User: The target is a Prevotella protein annotated as a maintenance system killer protein, or possibly one domain of it. Where does this antibody Fv sit on it?

Target: MKQQVKSAIHLKDVQLFLDECQRKRERVWITALTSKGEIHQYDGWLVQSSHWRAGTHDFLNPVSRQIRKVRDVLIFSINGHPVYI

Starting Fv: VH: EVQLQESGPSLVKPSQTLSLTCSVTGDSNPLWRWSWIRKFPGNKLEYMGYIISEENTYYHPSLKSRISITRDTSKNQYYLQLNSVTTEDTATYYCARYTGYYWGQGTSVTVSS VL: DIVLTQSPATLSVTPGDSVSLSCRASQSVSDFLHWYQQKSHESPRLLIKYASELASGIPSRFSGSGSGTDFTLSINSVETEDFGMYFCQQDKKEPYTFGGGTKLEIK

A model of the two together, with the target as the first chain:
């Protein structure tokens, strides 16, 4: 697989993008840490809901219908771009 | 307002490579998924593929080994390359931002000797 | 591949009529079914997303219904600007596919 240099995306822009993806029901590709410190990949998931005061988003797997809450600050990759704070 | 504009040749000879550019203005966010769709004579639409990032592309199986979708985010441009064209590739080609809220105007391509 | 079959192929109406357009999928697409309008020499325009959600800027005379395999686009009181082609599209499963279209034309 070719390695590509990609610009990092500021977390605030990630949050705005996720909110727009919720409205448009666009799928996203996210890598995040769980509260247990494990790396989880959310490949092609929908954004179910936004919780701005909590700093979280709920993601929906459109195939299994599984829902996962993710803390925004623990997202470190979106659509192939690293995230910075 | 987001605007998309396709550009490229309107006539390509069989066996040549068709190369199209989608130029995007009004939004430079690289996170969106960008698609190429074509409309054949007779109003048949085909979803050709999309790009999320350089490592994450999707291509229609019928186009598999001869299609390439790429991007240059510094120019806010998205590219379609279709190798070894035949007259059956004659169509109007569109770029679009998924989920289909924004489409280019379309560019008509004829493959003919 | 998921085949989308649209019917009728052509629908001739007088402005003011109410109409329904059908899209049938060869296997379930849940609500991952979208409707587009395309007038002559124009790009497709998103009307309905996810079977029943009206897209931004689309008049309320358009509505969508259905789930699984059977979907309907309804136009209440057709206006002259509504004539053109209508396509359904699924994005449940790749390859994403379009229906063959329904032409809405003036009687």
């Amino acid at each position: 697989m070719k390695q590509q240099v990609k610009s990092a995306i500021h977390l605030k822009d990630v949050q705005l993008f996720l909110d727009e993806c919720q409205r448009k029901r666009e799928r996203v590709w996210i890598t995040a840490l769980t509260s247990k410190g494990e790396i989880h990949q959310y490949d092609g998931w929908l954004v179910q809901s936004s919780h701005w005061r909590a700093g979280t988003h709920d993601f929906l797997n459109p195939v299994s219908r599984q829902i996962r809450k993710v803390r925004d600050v623990l997202i470190f990759s979106i659509n192939g771009h690293p995230v910075y704070i | 307002e987001v605007q998309l504009q396709e550009s490229g040749p309107s006539l390509v000879k069989p066996s040549q490579t068709l190369s199209l550019t989608c130029s995007v203005t009004g939004d430079s966010n690289p996170l969106w998924r960008w698609s190429w769709i074509r409309k054949f004579p007779g109003n048949k639409l085909e979803y050709m593929g999309y790009i999320i990032s350089e490592e994450n592309t999707y291509y229609h199986p019928s186009l598999k080994s001869r299609i390439s979708i790429t991007r240059d985010t510094s120019k806010n441009q998205y590219y379609l390359q279709l190798n070894s064209v035949t007259t059956e590739d004659t169509a109007t080609y569109y770029c679009a931002r998924y989920t289909g809220y924004y489409w280019g105007q379309g560019t008509s391509v004829t493959v003919s000797s | 591949d998921i085949v989308l079959t649209q019917s009728p192929a052509t629908l001739s109406v007088t402005p003011g009529d109410s109409v329904s357009l059908s899209c049938r999928a060869s296997q379930s697409v849940s609500d991952f079914l979208h409707w587009y309008q395309q007038k002559s020499h124009e790009s497709p325009r998103l009307l309905i997303k996810y079977a029943s959600e009206l897209a931004s800027g689309i008049p309320s005379r358009f509505s969508g219904s259905g789930s699984g395999t059977d979907f309907t686009l309804s136009i209440n009181s057709v206006e002259t600007e509504d004539f053109g082609m209508y396509f359904c599209q699924q994005d449940k499963k790749e390859p994403y596919t379009f229906g063959g279209g329904t032409k809405l034309e003036i009687k």

Model: It covers a hydrophobic patch around target I9, F17 and H81, a charged stretch from K24 to R27, and a surface bearing W29, L46 and P62. All structures and binding outcomes here are computed, not measured. Numbering is sequential along each chain. Antibody residues are labelled heavy or light, and unlabelled ones belong to the target.

User: What does heavy S53Q with light F32W do?

Model: Heavy S53 grazes K6, N79 and G80, while light F32 rests on L46 and P62. Predicted affinity is much lower, and no reliable binding pose emerges. Both replacements are larger, so crowding is plausible, but either could be responsible.

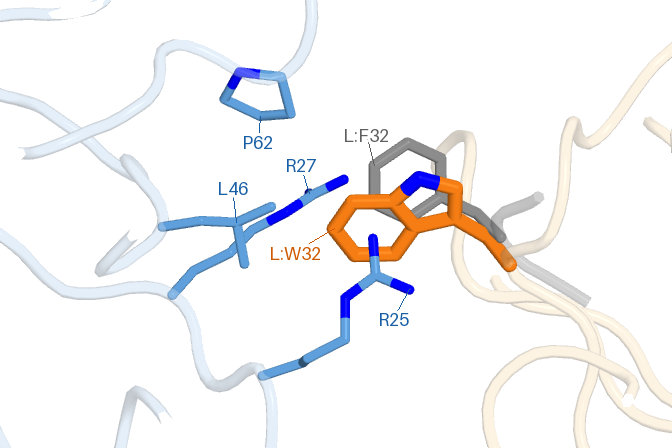
Light F32W near target L46 and P62, with the old side chain gray, the new one orange and target residues blue. The close-ups each come from a single predicted structure, whose polar contacts are dashed; the text counts only contacts that most of the models share.

User: And heavy N29Y/L31I?

Model: Heavy N29 only brushes F17. Heavy L31 nestles against I9, F17, I78 and H81, with a backbone hydrogen bond to N79. The pair is predicted to be strongly deleterious, leaving the pose uncertain. Isoleucine's earlier branching may fit the patch poorly, or tyrosine may lack room.

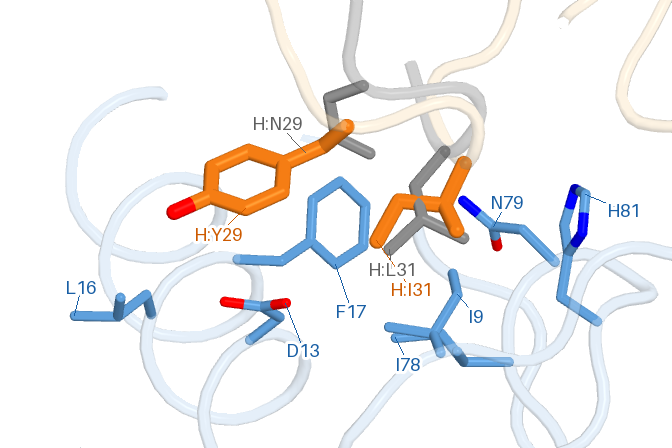
Heavy N29Y/L31I beside target I9, F17, I78 and H81.

User: How about heavy R33H/Y101R with light D91H?

Model: Heavy R33 lies against W29 and forms a salt bridge with E26, near the like-charged R27. Heavy Y101 leans on K24, and light D91 holds R27 by a salt bridge and a backbone hydrogen bond.

The set is predicted to be neutral. The histidines keep the W29 contact and backbone bond but lose the salt bridges, and heavy R101 faces K24's positive charge. New contacts may compensate: heavy R97 pairs with E26, heavy Y98 meets R27, and the heavy P30 backbone bonds to H81.

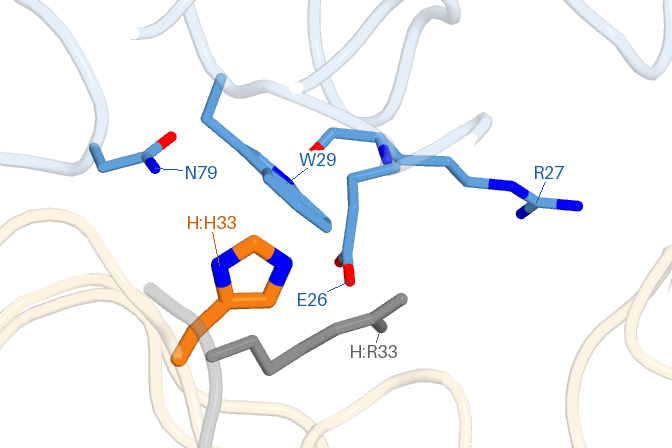
Heavy R33H with target E26, R27 and W29.

User: What about heavy L31G alone?

Model: This removes the side chain lying against I9, F17, I78 and H81. It is predicted to diminish binding sharply, and the complex cannot be placed with confidence. The leucine probably anchors the loop, whereas glycine leaves the patch uncovered and adds flexibility.

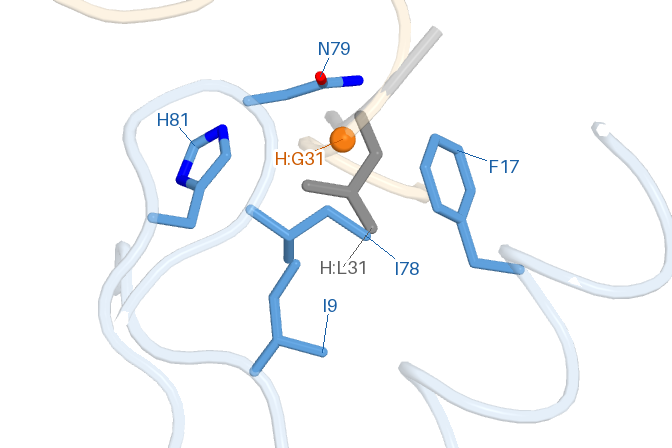
Heavy L31G beside target I9, F17, I78 and H81.

User: What happens with heavy P30S and light K92L?

Model: Heavy P30 sits against H81, and light K92 hardly reaches R27. Predicted affinity is higher, making this design the current lead.

The serine hydrogen-bonds to H81, while the leucine covers P62 and bonds to R27 through its backbone. Light K93 gains V63 and heavy N56 gains W29, though heavy L31 leaves I78, heavy T99 loses its bond to E26, and light E53 parts from R25. Swapping a positive charge near R27 for hydrophobic contact could help, but the two mutations share the credit.

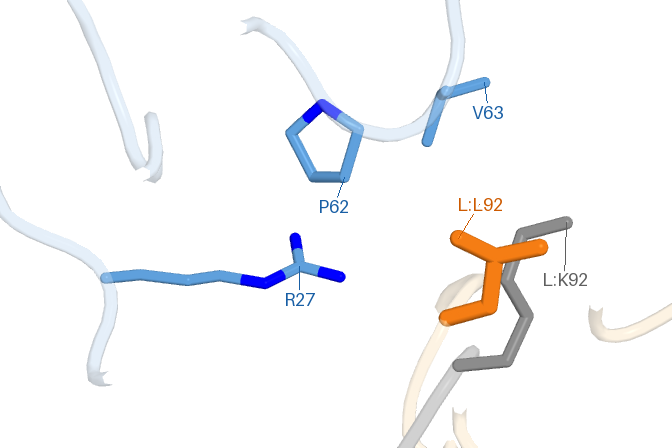
Light K92L with target R27, P62 and V63.

User: And light S30D on that background?

Model: Light S30 has no lasting contact with the target. The mutation is predicted to boost binding and joins the current lead. Aspartate forms a salt bridge with R65, a charge pairing unavailable to serine and the likely source of the gain. Heavy T99 also regains E26 as heavy Y98 leaves it.

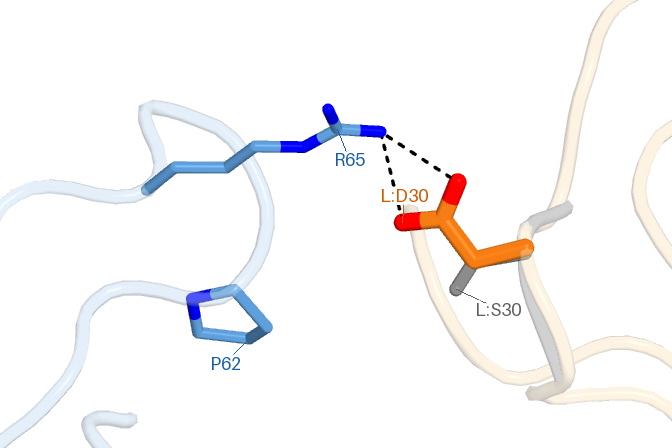
Light S30D near target P62 and R65.

User: What does heavy I52V do?

Model: Heavy I52 lies against W29 and N79. Predicted affinity is essentially unchanged, so the current lead stays. Valine keeps the same partners, suggesting that isoleucine's extra carbon adds little.

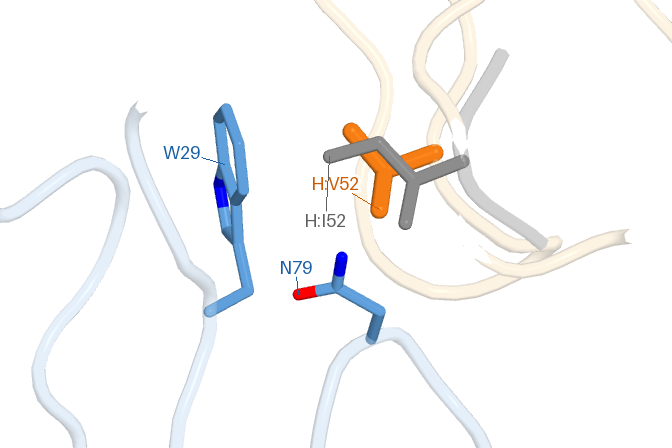
Heavy I52V against target W29 and N79.

User: And heavy R33P?

Model: The arginine still pairs with E26, touches W29 and sits near R27. Proline is predicted to be neutral and is not kept. It retains W29, and heavy Y98 settles onto R27 and W29, while heavy S30 loses its bond to H81. Relief from R27's repulsion may offset the lost salt bridge.

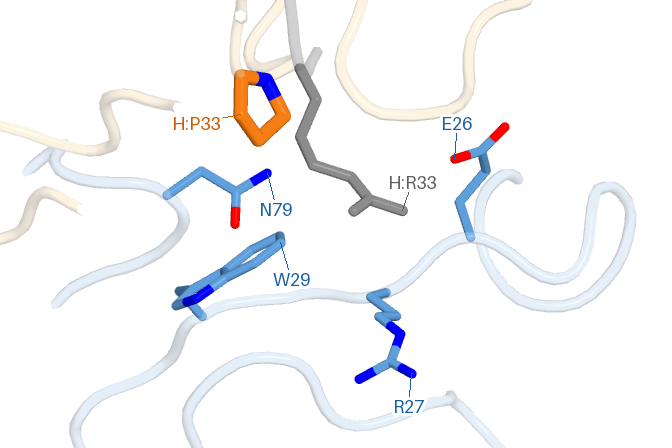
Heavy R33P with target E26, R27 and W29.

User: How does light D31S fare?

Model: Light D31 forms a salt bridge with R25. Replacing it is predicted to be deleterious. Serine finds no stable partner, and heavy T99 loses E26. Light E53 picks up R25 instead, but apparently cannot make up for the aspartate.

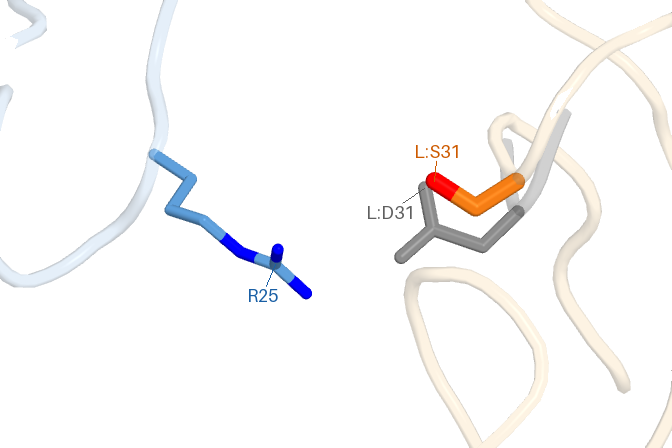
Light D31S near target R25.

User: What about heavy Y50L?

Model: Heavy Y50 rests on W29. With leucine, predicted affinity is lower. The W29 contact survives and heavy R33 gains a bond to the R27 backbone, so the contacts alone don't explain the drop. A flat aromatic ring may simply fit tryptophan better.

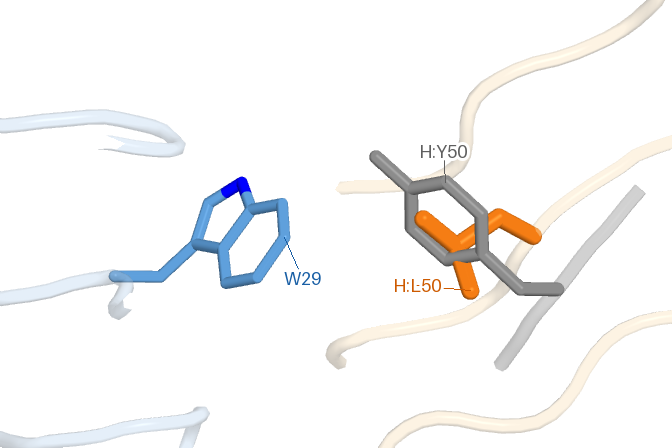
Heavy Y50L against target W29.

User: And heavy L31S with light D31V/D91T?

Model: Heavy L31 covers I9, F17 and H81, light D31 pairs with R25, and the light D91 backbone bonds to R27. Together these mutations are predicted to diminish binding severely, with no dependable pose. Losing both the hydrophobic anchor and the R25 salt bridge is a likely cause, though each mutation's share is unknown.

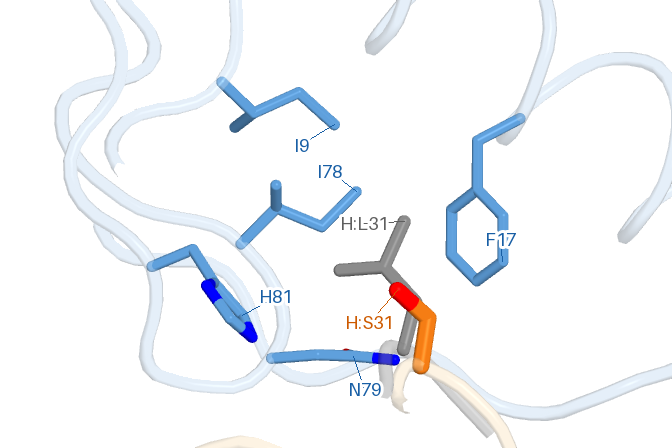
Heavy L31S laid onto the earlier design's pose, with target I9, F17 and H81.

User: What does heavy T99Y do?

Model: Heavy T99 touches E26 and hydrogen-bonds to it. The change is predicted to be deleterious. Tyrosine only skims K24, R25 and E26, so its long ring probably cannot position a hydroxyl as threonine does.

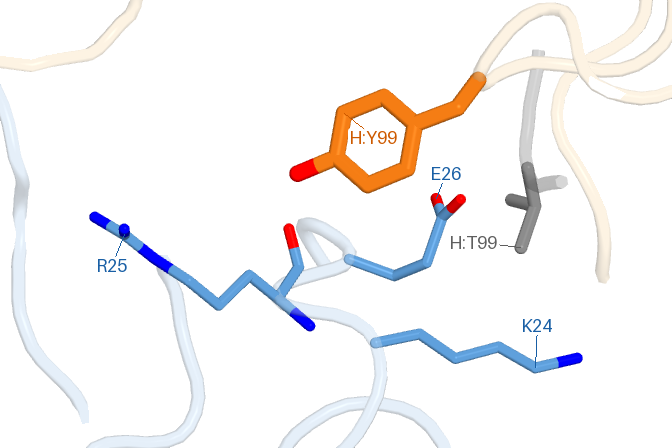
Heavy T99Y near target K24, R25 and E26.

User: How about heavy R33L/I52V with light A51T?

Model: Heavy R33 contacts E26 and W29 near R27, heavy I52 touches W29 and N79, and light A51 has no regular target partner. The combination is predicted to be beneficial and becomes the current lead.

Leucine and valine both lie against W29 and N79, while the threonine stays out of contact. Heavy R97 takes over the E26 salt bridge, heavy N56 bonds to D43, and heavy R71 bonds to the G80 backbone. The bonds from heavy S30 and heavy T99 disappear. Since heavy I52V alone is neutral, the likeliest contributor is leucine, which adds hydrophobic contact without repelling R27, but no design isolates it.

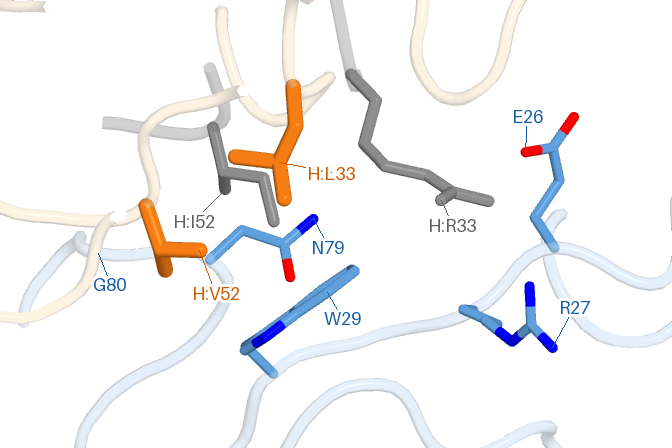
Heavy R33L/I52V with target E26, R27, W29 and N79.

User: And heavy S53F?

Model: Heavy S53 now just grazes G80. Phenylalanine is predicted to diminish binding. The ring settles on G80 and heavy T99 regains E26, but the bonds from heavy N56 to D43 and heavy R71 to G80 are lost. Its bulk may displace those neighbours.

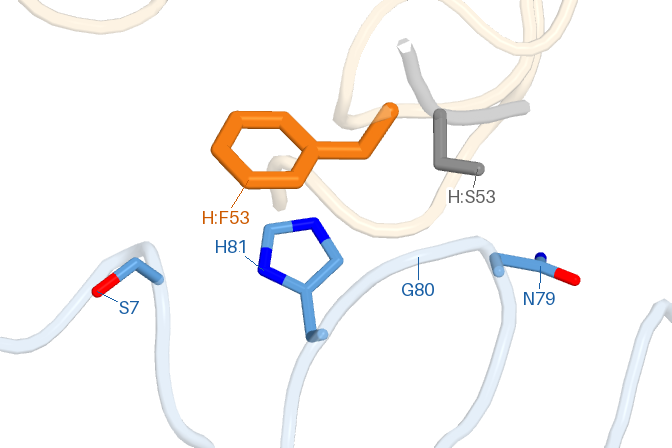
Heavy S53F near target N79, G80 and H81.

User: What happens with heavy S30N/V52I and light D30S?

Model: Heavy S30 now only brushes H81, heavy V52 touches W29 and N79, and light D30 pairs with R65. Predicted affinity is lower. Asparagine makes a backbone bond to H81 and isoleucine keeps valine's partners, but the R65 salt bridge and heavy N56's bond to D43 vanish. Given the gain from light S30D alone, reversing it is the main suspect.

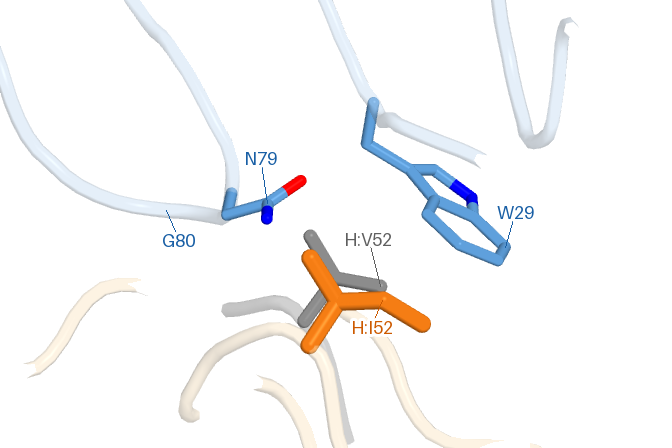
Heavy V52I with target W29, N79 and G80.

User: And heavy Y50F/R97F with light F32Y?

Model: Heavy Y50 touches W29, heavy R97 pairs with E26 near K24, and light F32 covers L46 and P62. The set is predicted to be highly deleterious and yields no trustworthy pose. Losing the E26 salt bridge or pushing a hydroxyl into a nonpolar contact could each matter, but the effects cannot be separated.

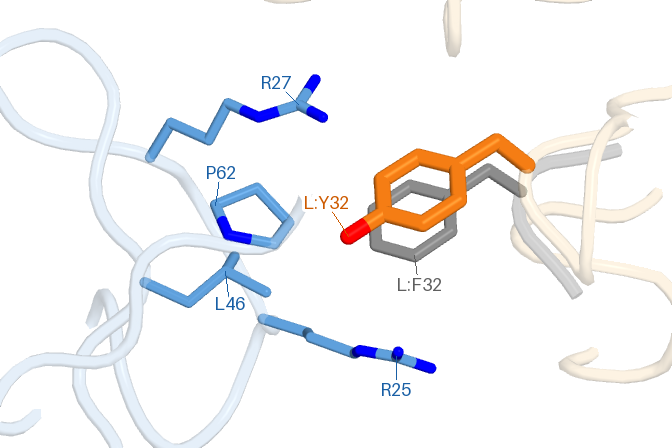
Light F32Y laid onto the earlier design's pose, with target L46 and P62.

User: What about heavy Y50V with light D31Q?

Model: These replace the ring on W29 and the charge paired with R25. Predicted affinity is far lower. Neither new residue keeps a stable contact, and heavy N56, heavy R71 and heavy R97 lose their links to D43, G80 and E26, although light E53 picks up R25. Valine is probably too short and glutamine lacks the charge, consistent with the single mutations at both positions.

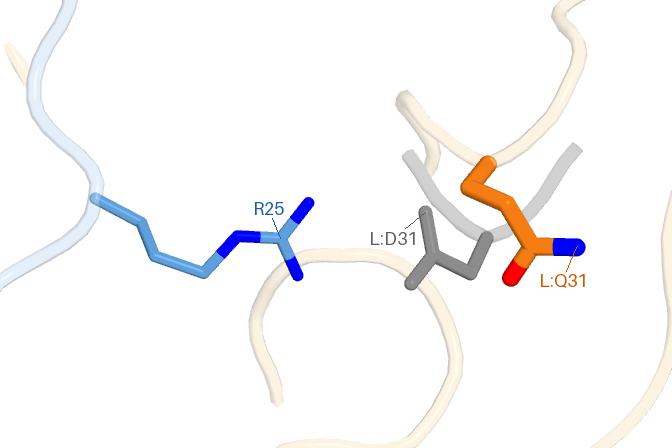
Light D31Q near target R25.

User: Which design comes out best overall?

Model: The one carrying heavy P30S/R33L/I52V and light S30D/A51T/K92L. Its predicted affinity is much higher than the starting Fv's, and its interface is modelled with confidence.

Final Fv: VH: EVQLQESGPSLVKPSQTLSLTCSVTGDSNSLWLWSWIRKFPGNKLEYMGYIVSEENTYYHPSLKSRISITRDTSKNQYYLQLNSVTTEDTATYYCARYTGYYWGQGTSVTVSS VL: DIVLTQSPATLSVTPGDSVSLSCRASQSVDDFLHWYQQKSHESPRLLIKYTSELASGIPSRFSGSGSGTDFTLSINSVETEDFGMYFCQQDLKEPYTFGGGTKLEIK

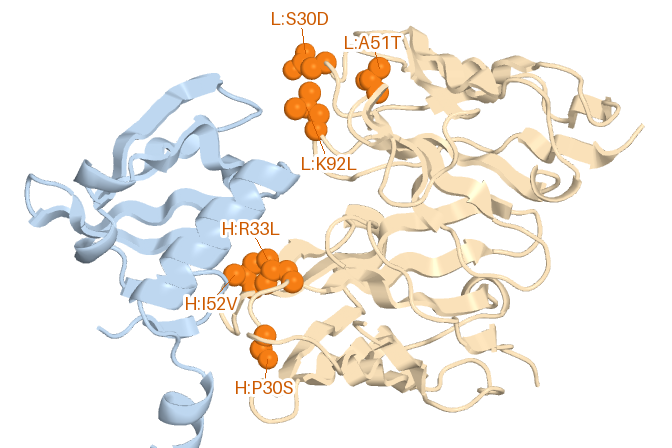
The whole final complex, with the target pale blue, the Fv pale orange and side chains that differ from the start as orange spheres.

User: So what does this target want from a binder?

Model: The predictions favor hydrophobic contacts bordered by matched charges. Heavy L31 fills the I9, F17 and H81 patch, with heavy W32 alongside on F17. Target W29 suits an aromatic at heavy 50, leucine at heavy 33, and valine or isoleucine at heavy 52. Light F32 and light L92 cover P62. Aspartates at light 30 and light 31 pair with R65 and R25, while heavy R97 meets E26.

The predictions argue against shrinking heavy L31, removing the ring at heavy 50, neutralizing either of those aspartates, or putting bulky aromatics at heavy 53 or heavy 99. Enlarging light F32 also looks risky, though it appears only alongside other mutations.